Tuning a nanobody against a putative transcriptional regulator

Our target is a putative transcriptional regulator from Rhizobiaceae: MASPDKPEADEWKARVLHAFAHPNRLKILLMLHQGKQSVGMLARELGVSETTVLKHLVVLRTSNIIVMRREGKAVFYEMAAPEWGAFLTLALDIPMRSDSGR

Our starting binder is this nanobody: QVQLQESGGGLVQAGGSLRLSCAASGRLSDFYAVGWFRQAPGKEREFVAAVDIRDGDTYYADSVKGRFTISRDNAKNTVFLQMNSLKPEDTAVYYCAGTETSKGLSGSEFYFYWGKGTQVTVSS

Structure prediction before any mutation:
């Protein structure tokens, strides 16, 4: 029986996992887990240009991990749902494994 | 992913008018602003106009101020560029672009969503 289920769902899941797979995006997500942030705050903390941060934010936003919010002319980003924070916390708690044995 | 598609380009005599449309496949409110840029053959892409999607505030390059009007219709997810008093120097491919930042609305480096472009040709 062919399962018609979810090639779109698997592609979406892969895009989501890809969105996490960058050191700067992990740092961005950590900051967003703590509260909403502007592009300027993120760029200063990461030590990179605002256009570099914006490229990362586009990846995260198009994967629906974060949302953009406006307050007047000010723009902020925040996590789209608390589940992303929980996932991030679990992923970052994975211990780095030595290959020389322990 | 949100896509932008321009329409309304064509051939027009100097002094004439043309209206460009930029349709978004998603919500315009996903952008801070939408702008128009243009590029003539052999020249760098240049800013034309931008509109703040939420507030409706508009911004224009000096070369088009008073002749071009940008507007948006959030219900139709469309941005318009009304071009009046056209000159041969306005001949270019016109690109619609979206940005998520308030920073540098005239700088193409802050726009990460681009249409394919529509040709505008103004004959003398």
């Amino acid at each position: 029986m062919a399962s018609p289920d979810k090639p779109e769902a698997d592609e979406w899941k892969a895009r989501v996992l890809h969105a996490f797979a960058h050191p700067n995006r992990l740092k961005i997500l950590l900051m967003l887990h703590q509260g909403k942030q502007s592009v300027g705050m993120l760029a200063r903390e990461l030590g990179v240009s605002e256009t570099t941060v914006l490229k990362h934010l586009v990846v995260l936003r198009t994967s629906n991990i974060i949302v953009m919010r406006r307050e007047g002319k000010a723009v902020f980003y925040e996590m789209a749902a608390p589940e992303w924070g929980a996932f991030l916390t679990l992923a970052l708690d994975i211990p780095m494994r030595s290959d020389s044995g322990r | 992913q949100v896509q932008l598609q321009e329409s309304g380009g064509g051939l027009v005599q100097a002094g004439g008018s043309l209206r460009l449309s930029c349709a978004a496949s998603g919500r315009l409110s996903d952008f801070y602003a939408v702008g128009w840029f243009r590029q003539a053959p052999g020249k760098e892409r240049e800013f034309v106009a931008a509109v703040d999607i939420r507030d409706g505030d508009t911004y224009y390059a000096d070369s088009v101020k008073g002749r071009f009007t940008i507007s948006r219709d959030n219900a139709k997810n469309t941005v318009f560029l009304q071009m009046n008093s056209l000159k041969p120097e306005d001949t270019a491919v016109y690109y619609c672009a979206g940005t998520e930042t308030s920073k540098g609305l005239s700088g193409s480096e802050f726009y990460f969503y681009w249409g394919k472009g529509t040709q505008v040709t103004v004959s003398s």

Residues are numbered sequentially along each chain, without an antibody scheme. All structures and outcomes here are computed rather than measured, with each effect drawn from a comparison of predicted interfaces.

Let's look at the site. The target's helices offer hydrophobic V39, L54 and V58 among polar E50, T51, K55, R61 and T62. Its strands contribute M68, R70, V75 and Y77, and a loop adds K73.

On the nanobody, Y32 in CDR1 lies against the target's R70, K73 and V75, while D52, D55 and D57 in CDR2 meet that basic patch with negative charge. CDR3 covers the helices and forms salt bridges from E100 to target R61 and from K103 to target E50. Each design is made from the best so far, which I'll call the incumbent.

We begin with F110P and F112W in CDR3: probably a large impairment. In the incumbent, these phenylalanines cover the target's T51, L54, K55 and V58. The variant cannot be placed reliably, so we have no new contacts to read. Proline may distort the loop, or tryptophan may crowd the helix.

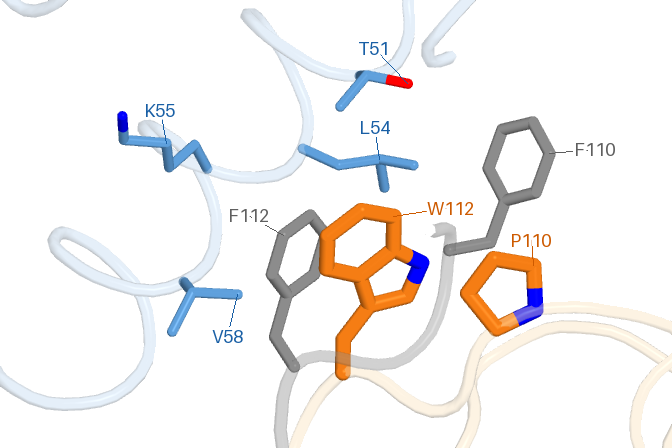
F112W and F110P are shown by target T51, L54, K55 and V58, with old side chains gray, new ones orange and target residues blue. These views use one predicted model apiece and draw its polar contacts as dashes; the text follows the consensus of the predictions, so the two can differ.

Next, Y32W, K103Y and F112G appear to compromise predicted binding severely. Again, no dependable arrangement emerges. The mutations enlarge the CDR1 ring beside target R70, remove the charge that pairs with target E50, and strip away a side chain covering target L54, K55 and V58. Any of these could be responsible.

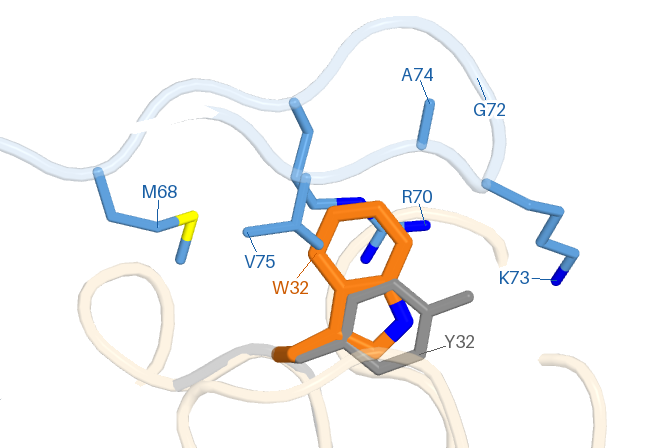
Y32W is laid onto the earlier design's pose, near target R70, K73 and V75.

The variant with D30Y in CDR1 and R54A in CDR2, modelled with the target, is seemingly a much stronger binder. Where D30 only grazes the target's R61 and M68, Y30 rests against R61 and makes a backbone hydrogen bond to it. A54 gives up arginine's hydrogen bond to the backbone of target R70, but stays in contact without bringing a positive charge alongside. The binder's Y32 also gains a backbone hydrogen bond to R70. Better packing and relief of repulsion are both plausible, though we cannot separate them. This design becomes the incumbent.

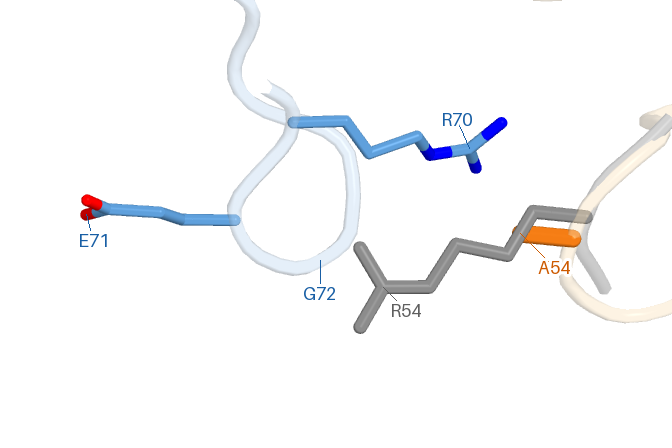
R54A is shown beside target R70, E71 and G72.

Now Y30F, Y32D and E109S: a probable impairment, and a large one. The complex is too uncertain to interpret. Position 30 keeps a ring, and E109 in CDR3 only skims target T51 to begin with, so I suspect the loss of Y32's broad aromatic contact, although this design does not isolate it.

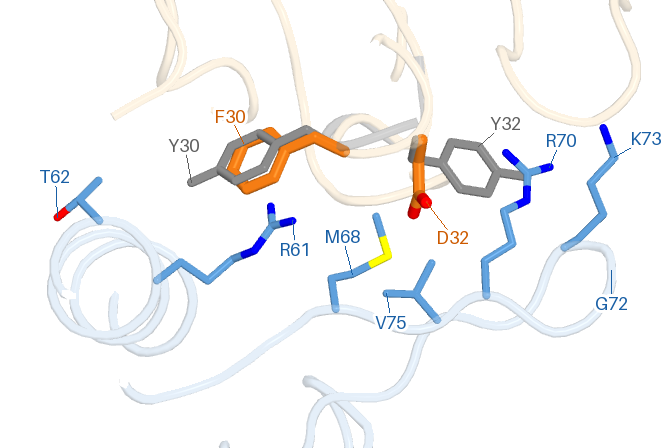
Y32D and Y30F are overlaid on the earlier design's pose, near target R61, R70, K73 and V75.

In the prediction, F31L, K103N and F112L appear to compromise binding badly. Position 31 in CDR1 brushes target M68 either way. N103 replaces the salt bridge to target E50 with a hydrogen bond, and L112 holds target L54 and K55 but loses V58. Elsewhere, the binder's Y113 gains a hydrogen bond to target R61, but Y30 and Y32 lose their backbone hydrogen bonds and Q1 leaves target T62. The cost may be spread across the interface.

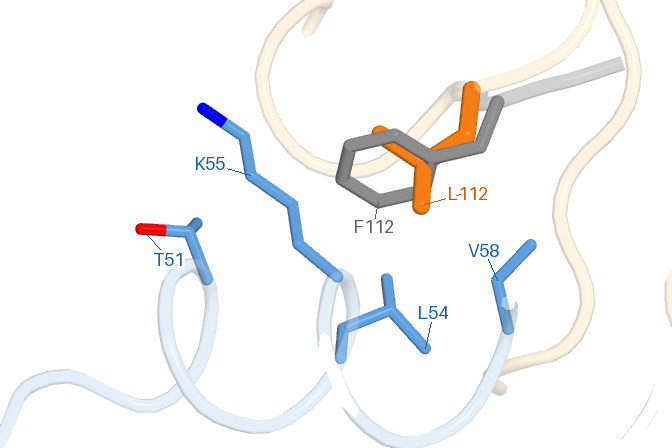
F112L is shown with target T51, L54, K55 and V58.

Modelled in complex, the D55Y and S102F variant looks like a much weaker binder. Y55 lies against the target's R70 and G72, but gives up aspartate's salt bridge to K73. In CDR3, S102 has a faint contact with that lysine, and F102 finds no lasting partner. Although the binder's Y32 gains a hydrogen bond to the K73 backbone, the new contacts seem a poor exchange for a charge pair.

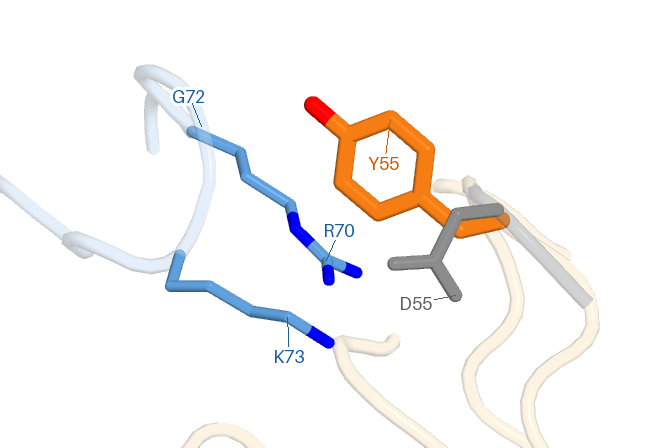
D55Y is shown near target R70, G72 and K73.

With D57S, F110Q and F112I, predicted engagement of the target wanes sharply. S57 loses the salt bridge to target K73. F110 only brushes target T51 and L54 in this incumbent, and Q110 just brushes L54. I112 keeps target V58 but lets go of L54 and K55, while the binder's K103 stops packing against target E50. Both charge pairing and hydrophobic cover appear to suffer.

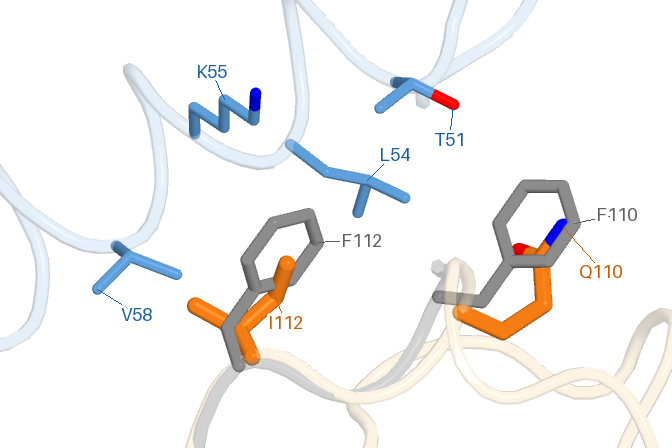
F112I and F110Q are shown by target T51, L54, K55 and V58.

Take Y32L with Y59R: probable impairment. L32 still reaches target V75, but loses the tyrosine's contacts with R70 and K73, including the backbone hydrogen bond. In CDR2, Y59 scarcely meets target K73, and R59 makes no stable contact. Leucine presumably cannot span this surface as a flat ring does.

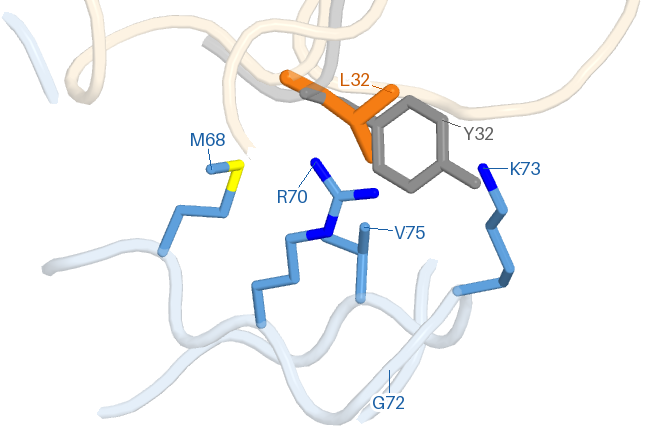
Y32L is shown among target M68, R70, K73 and V75.

Together, F31V, D57Y and E109F appear to compromise computed binding heavily, and the nanobody has no convincing placement. The incumbent's F31 and E109 make only glancing contact with target M68 and T51, respectively, whereas D57 pairs with target K73. Losing that charge is one candidate explanation, but the contacts cannot settle it.

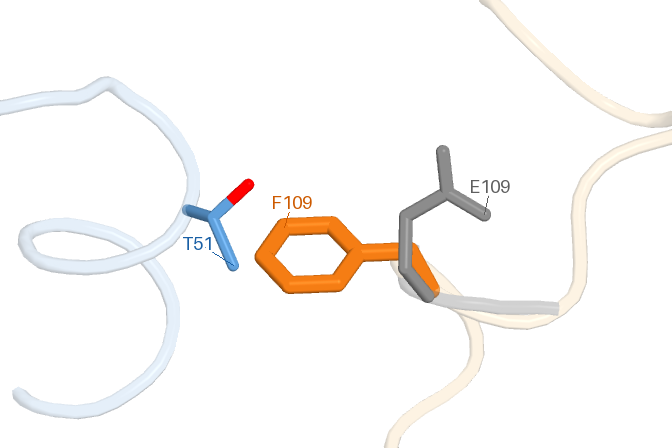
E109F is laid onto the earlier design's pose beside target T51.

The Y32E, D52E and A54V variant is modelled as a far weaker binder, with no trustworthy geometry. All of the replaced residues touch target R70, and D52 forms salt bridges with both R70 and K73. More negative charge is apparently not enough for this basic patch; the ring at 32 and the fit of the shorter side chains may matter too.

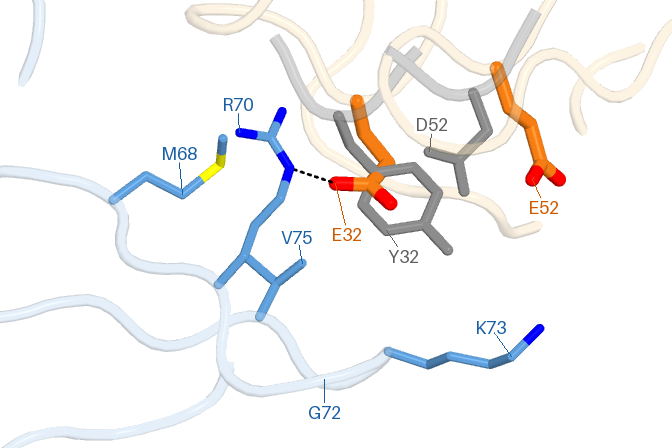
Y32E and D52E are shown near target R70, K73 and V75.

With Y30D, T101Y and F112I, engagement is predicted to wane. D30 trades the backbone hydrogen bond to target R61 for a salt bridge. In CDR3, Y101 extends beyond threonine's contact with target L54 to V39 and E50, hydrogen bonding to the latter. Against that, I112 loses target K55, and the binder's Q1 and K103 lose their packing against target T62 and E50. Attractive new contacts do not guarantee a better interface.

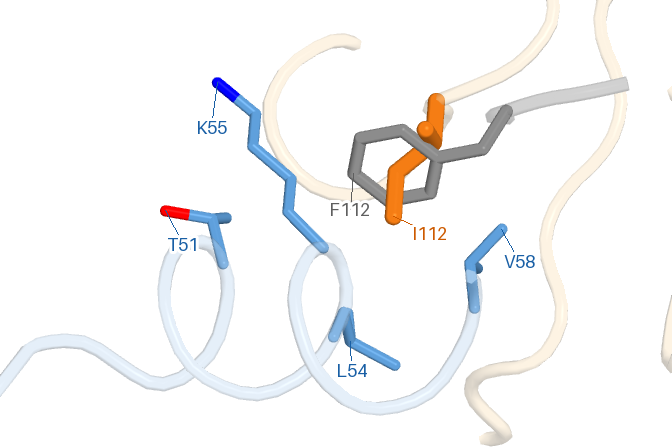
F112I is shown beside target T51, L54, K55 and V58.

Then Y59E with Y113S: a likely impairment. Neither new side chain holds a steady contact. Y59 is marginal already, but Y113 in CDR3 covers target V58, so uncovering that hydrophobic spot may be the cost. New hydrogen bonds, from the binder's Y32 to the target's K73 backbone and from E100 to target Y77, do not make up the difference.

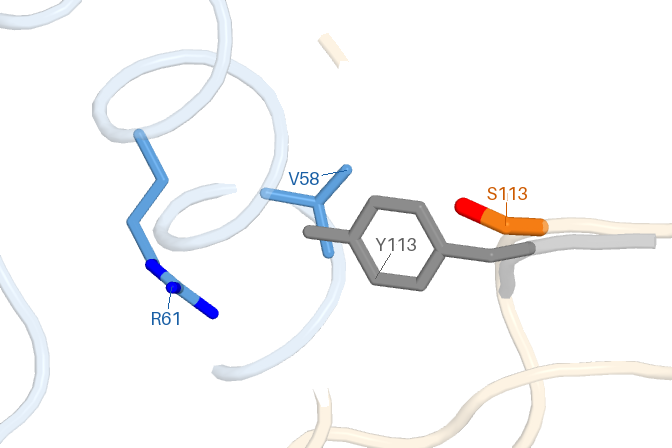
Y113S is shown with target V58 and R61.

In the prediction, T101I, S102G and F112L, all in CDR3, appear to boost binding. I101 keeps target L54 and adds V75, placing a fully nonpolar side chain between hydrophobic partners. G102 drops serine's faint contact with target K73, perhaps letting the loop settle. L112 again holds target L54 and K55 without V58, and the binder's F110 now reaches target E50. Since F112L also occurs in a much weaker design, its companions seem to matter. These mutations all carry forward into the new incumbent.

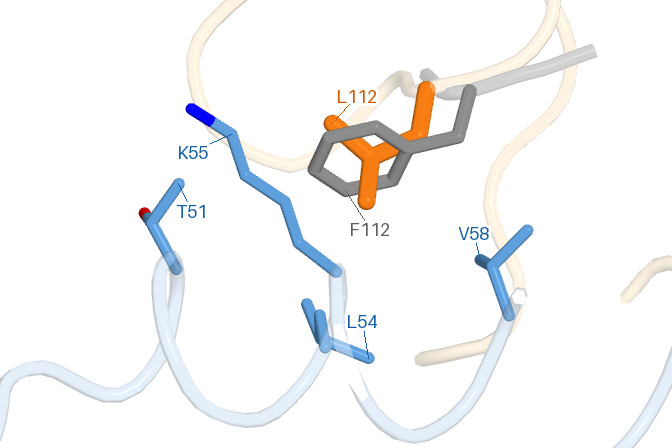
F112L is shown against target T51, L54, K55 and V58.

Modelled with the target, the S29E, Y32Q and D57Q variant seems a much weaker binder, and its position is unresolved. S29 in CDR1 only skirts target R61 and M68. The likelier damage is around target K73, where the binder gives up both the Y32 ring and the D57 charge.

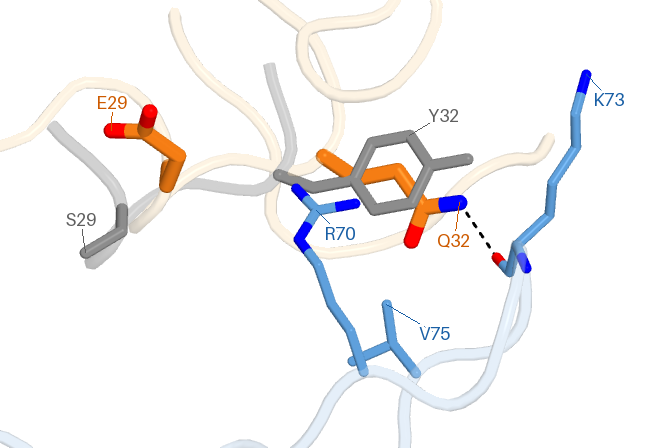
Y32Q and S29E are shown with target R70, K73 and V75.

With I101L and L112V, predicted engagement weakens. Both positions keep target L54, but L101 exchanges target V75 for V39, and V112 exchanges target K55 for V58. The side chains remain hydrophobic, so I infer that their shape and reach make the difference.

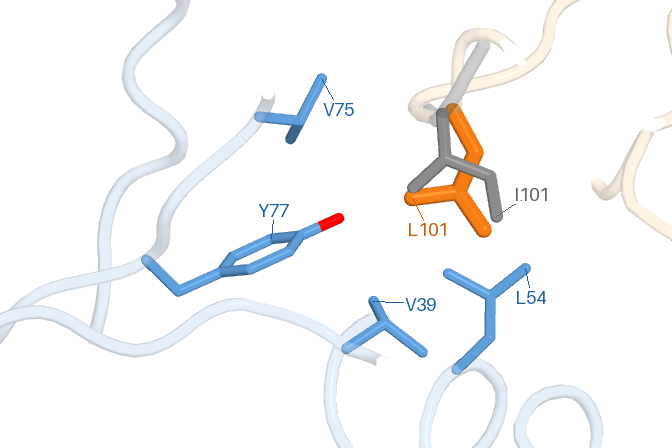
I101L is shown among target V39, L54, V75 and Y77.

Consider D52K with I53L in CDR2: probably a severe impairment. No reliable complex results. I53 hardly meets target R70, whereas D52 pairs with both R70 and K73. A lysine there would turn attraction into repulsion, which makes it the natural suspect.

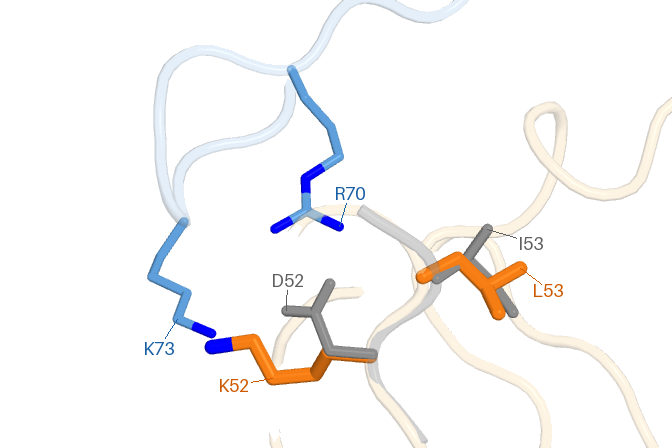
D52K and I53L are overlaid on the earlier design's pose, beside target R70 and K73.

I53F, I101V and Y113T appear to compromise predicted binding greatly, again leaving the placement uncertain. Position 53 gains bulk near target R70, while the side chains covering target L54, V75 and V58 shrink. Crowding or thinner hydrophobic cover could explain it, and the incumbent stands.

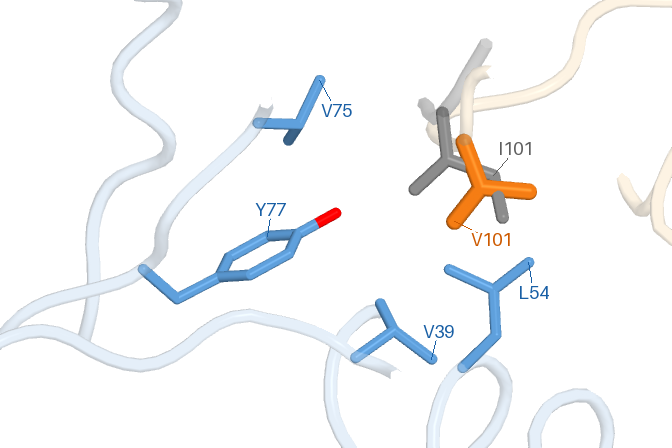
I101V is shown near target V39, L54, V75 and Y77.

The best design overall carries D30Y, R54A, T101I, S102G and F112L. Its interface is confidently modelled and is predicted to be far better than the one we start with.

Here is its sequence: QVQLQESGGGLVQAGGSLRLSCAASGRLSYFYAVGWFRQAPGKEREFVAAVDIADGDTYYADSVKGRFTISRDNAKNTVFLQMNSLKPEDTAVYYCAGTEIGKGLSGSEFYLYWGKGTQVTVSS

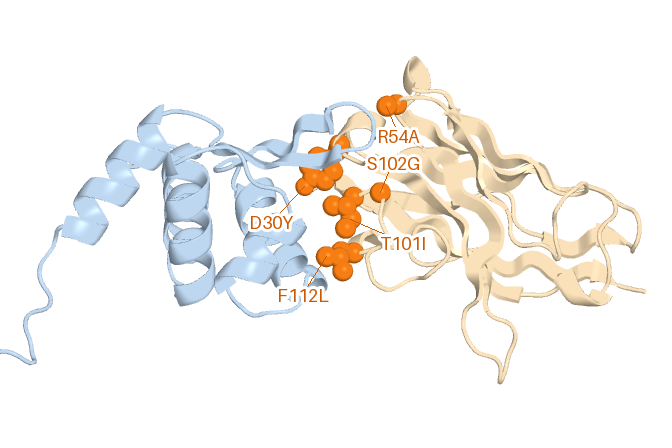
The whole final complex shows the target in pale blue and the binder in pale orange, with side chains that differ from the start as orange spheres.

So what does this target want? Mutations come in groups here, so preferences at single positions are inferences. Around the target's R70 and K73, the predictions favor tyrosine at binder position 32, aspartates at 52, 55 and 57, and a small neutral residue at 54. At target R61 they favor the binder's Y30 and E100, and at target E50 its K103. Across the hydrophobic surface, they favor isoleucine at 101 spanning target L54 and V75, with glycine beside it, leucine or phenylalanine at 112 reaching target L54 and K55, and aromatic rings at 110 and 113. They argue against replacing the binder's Y32, giving up its CDR2 acids, putting positive charge beside the basic patch, or thinning the cover that CDR3 gives the helices.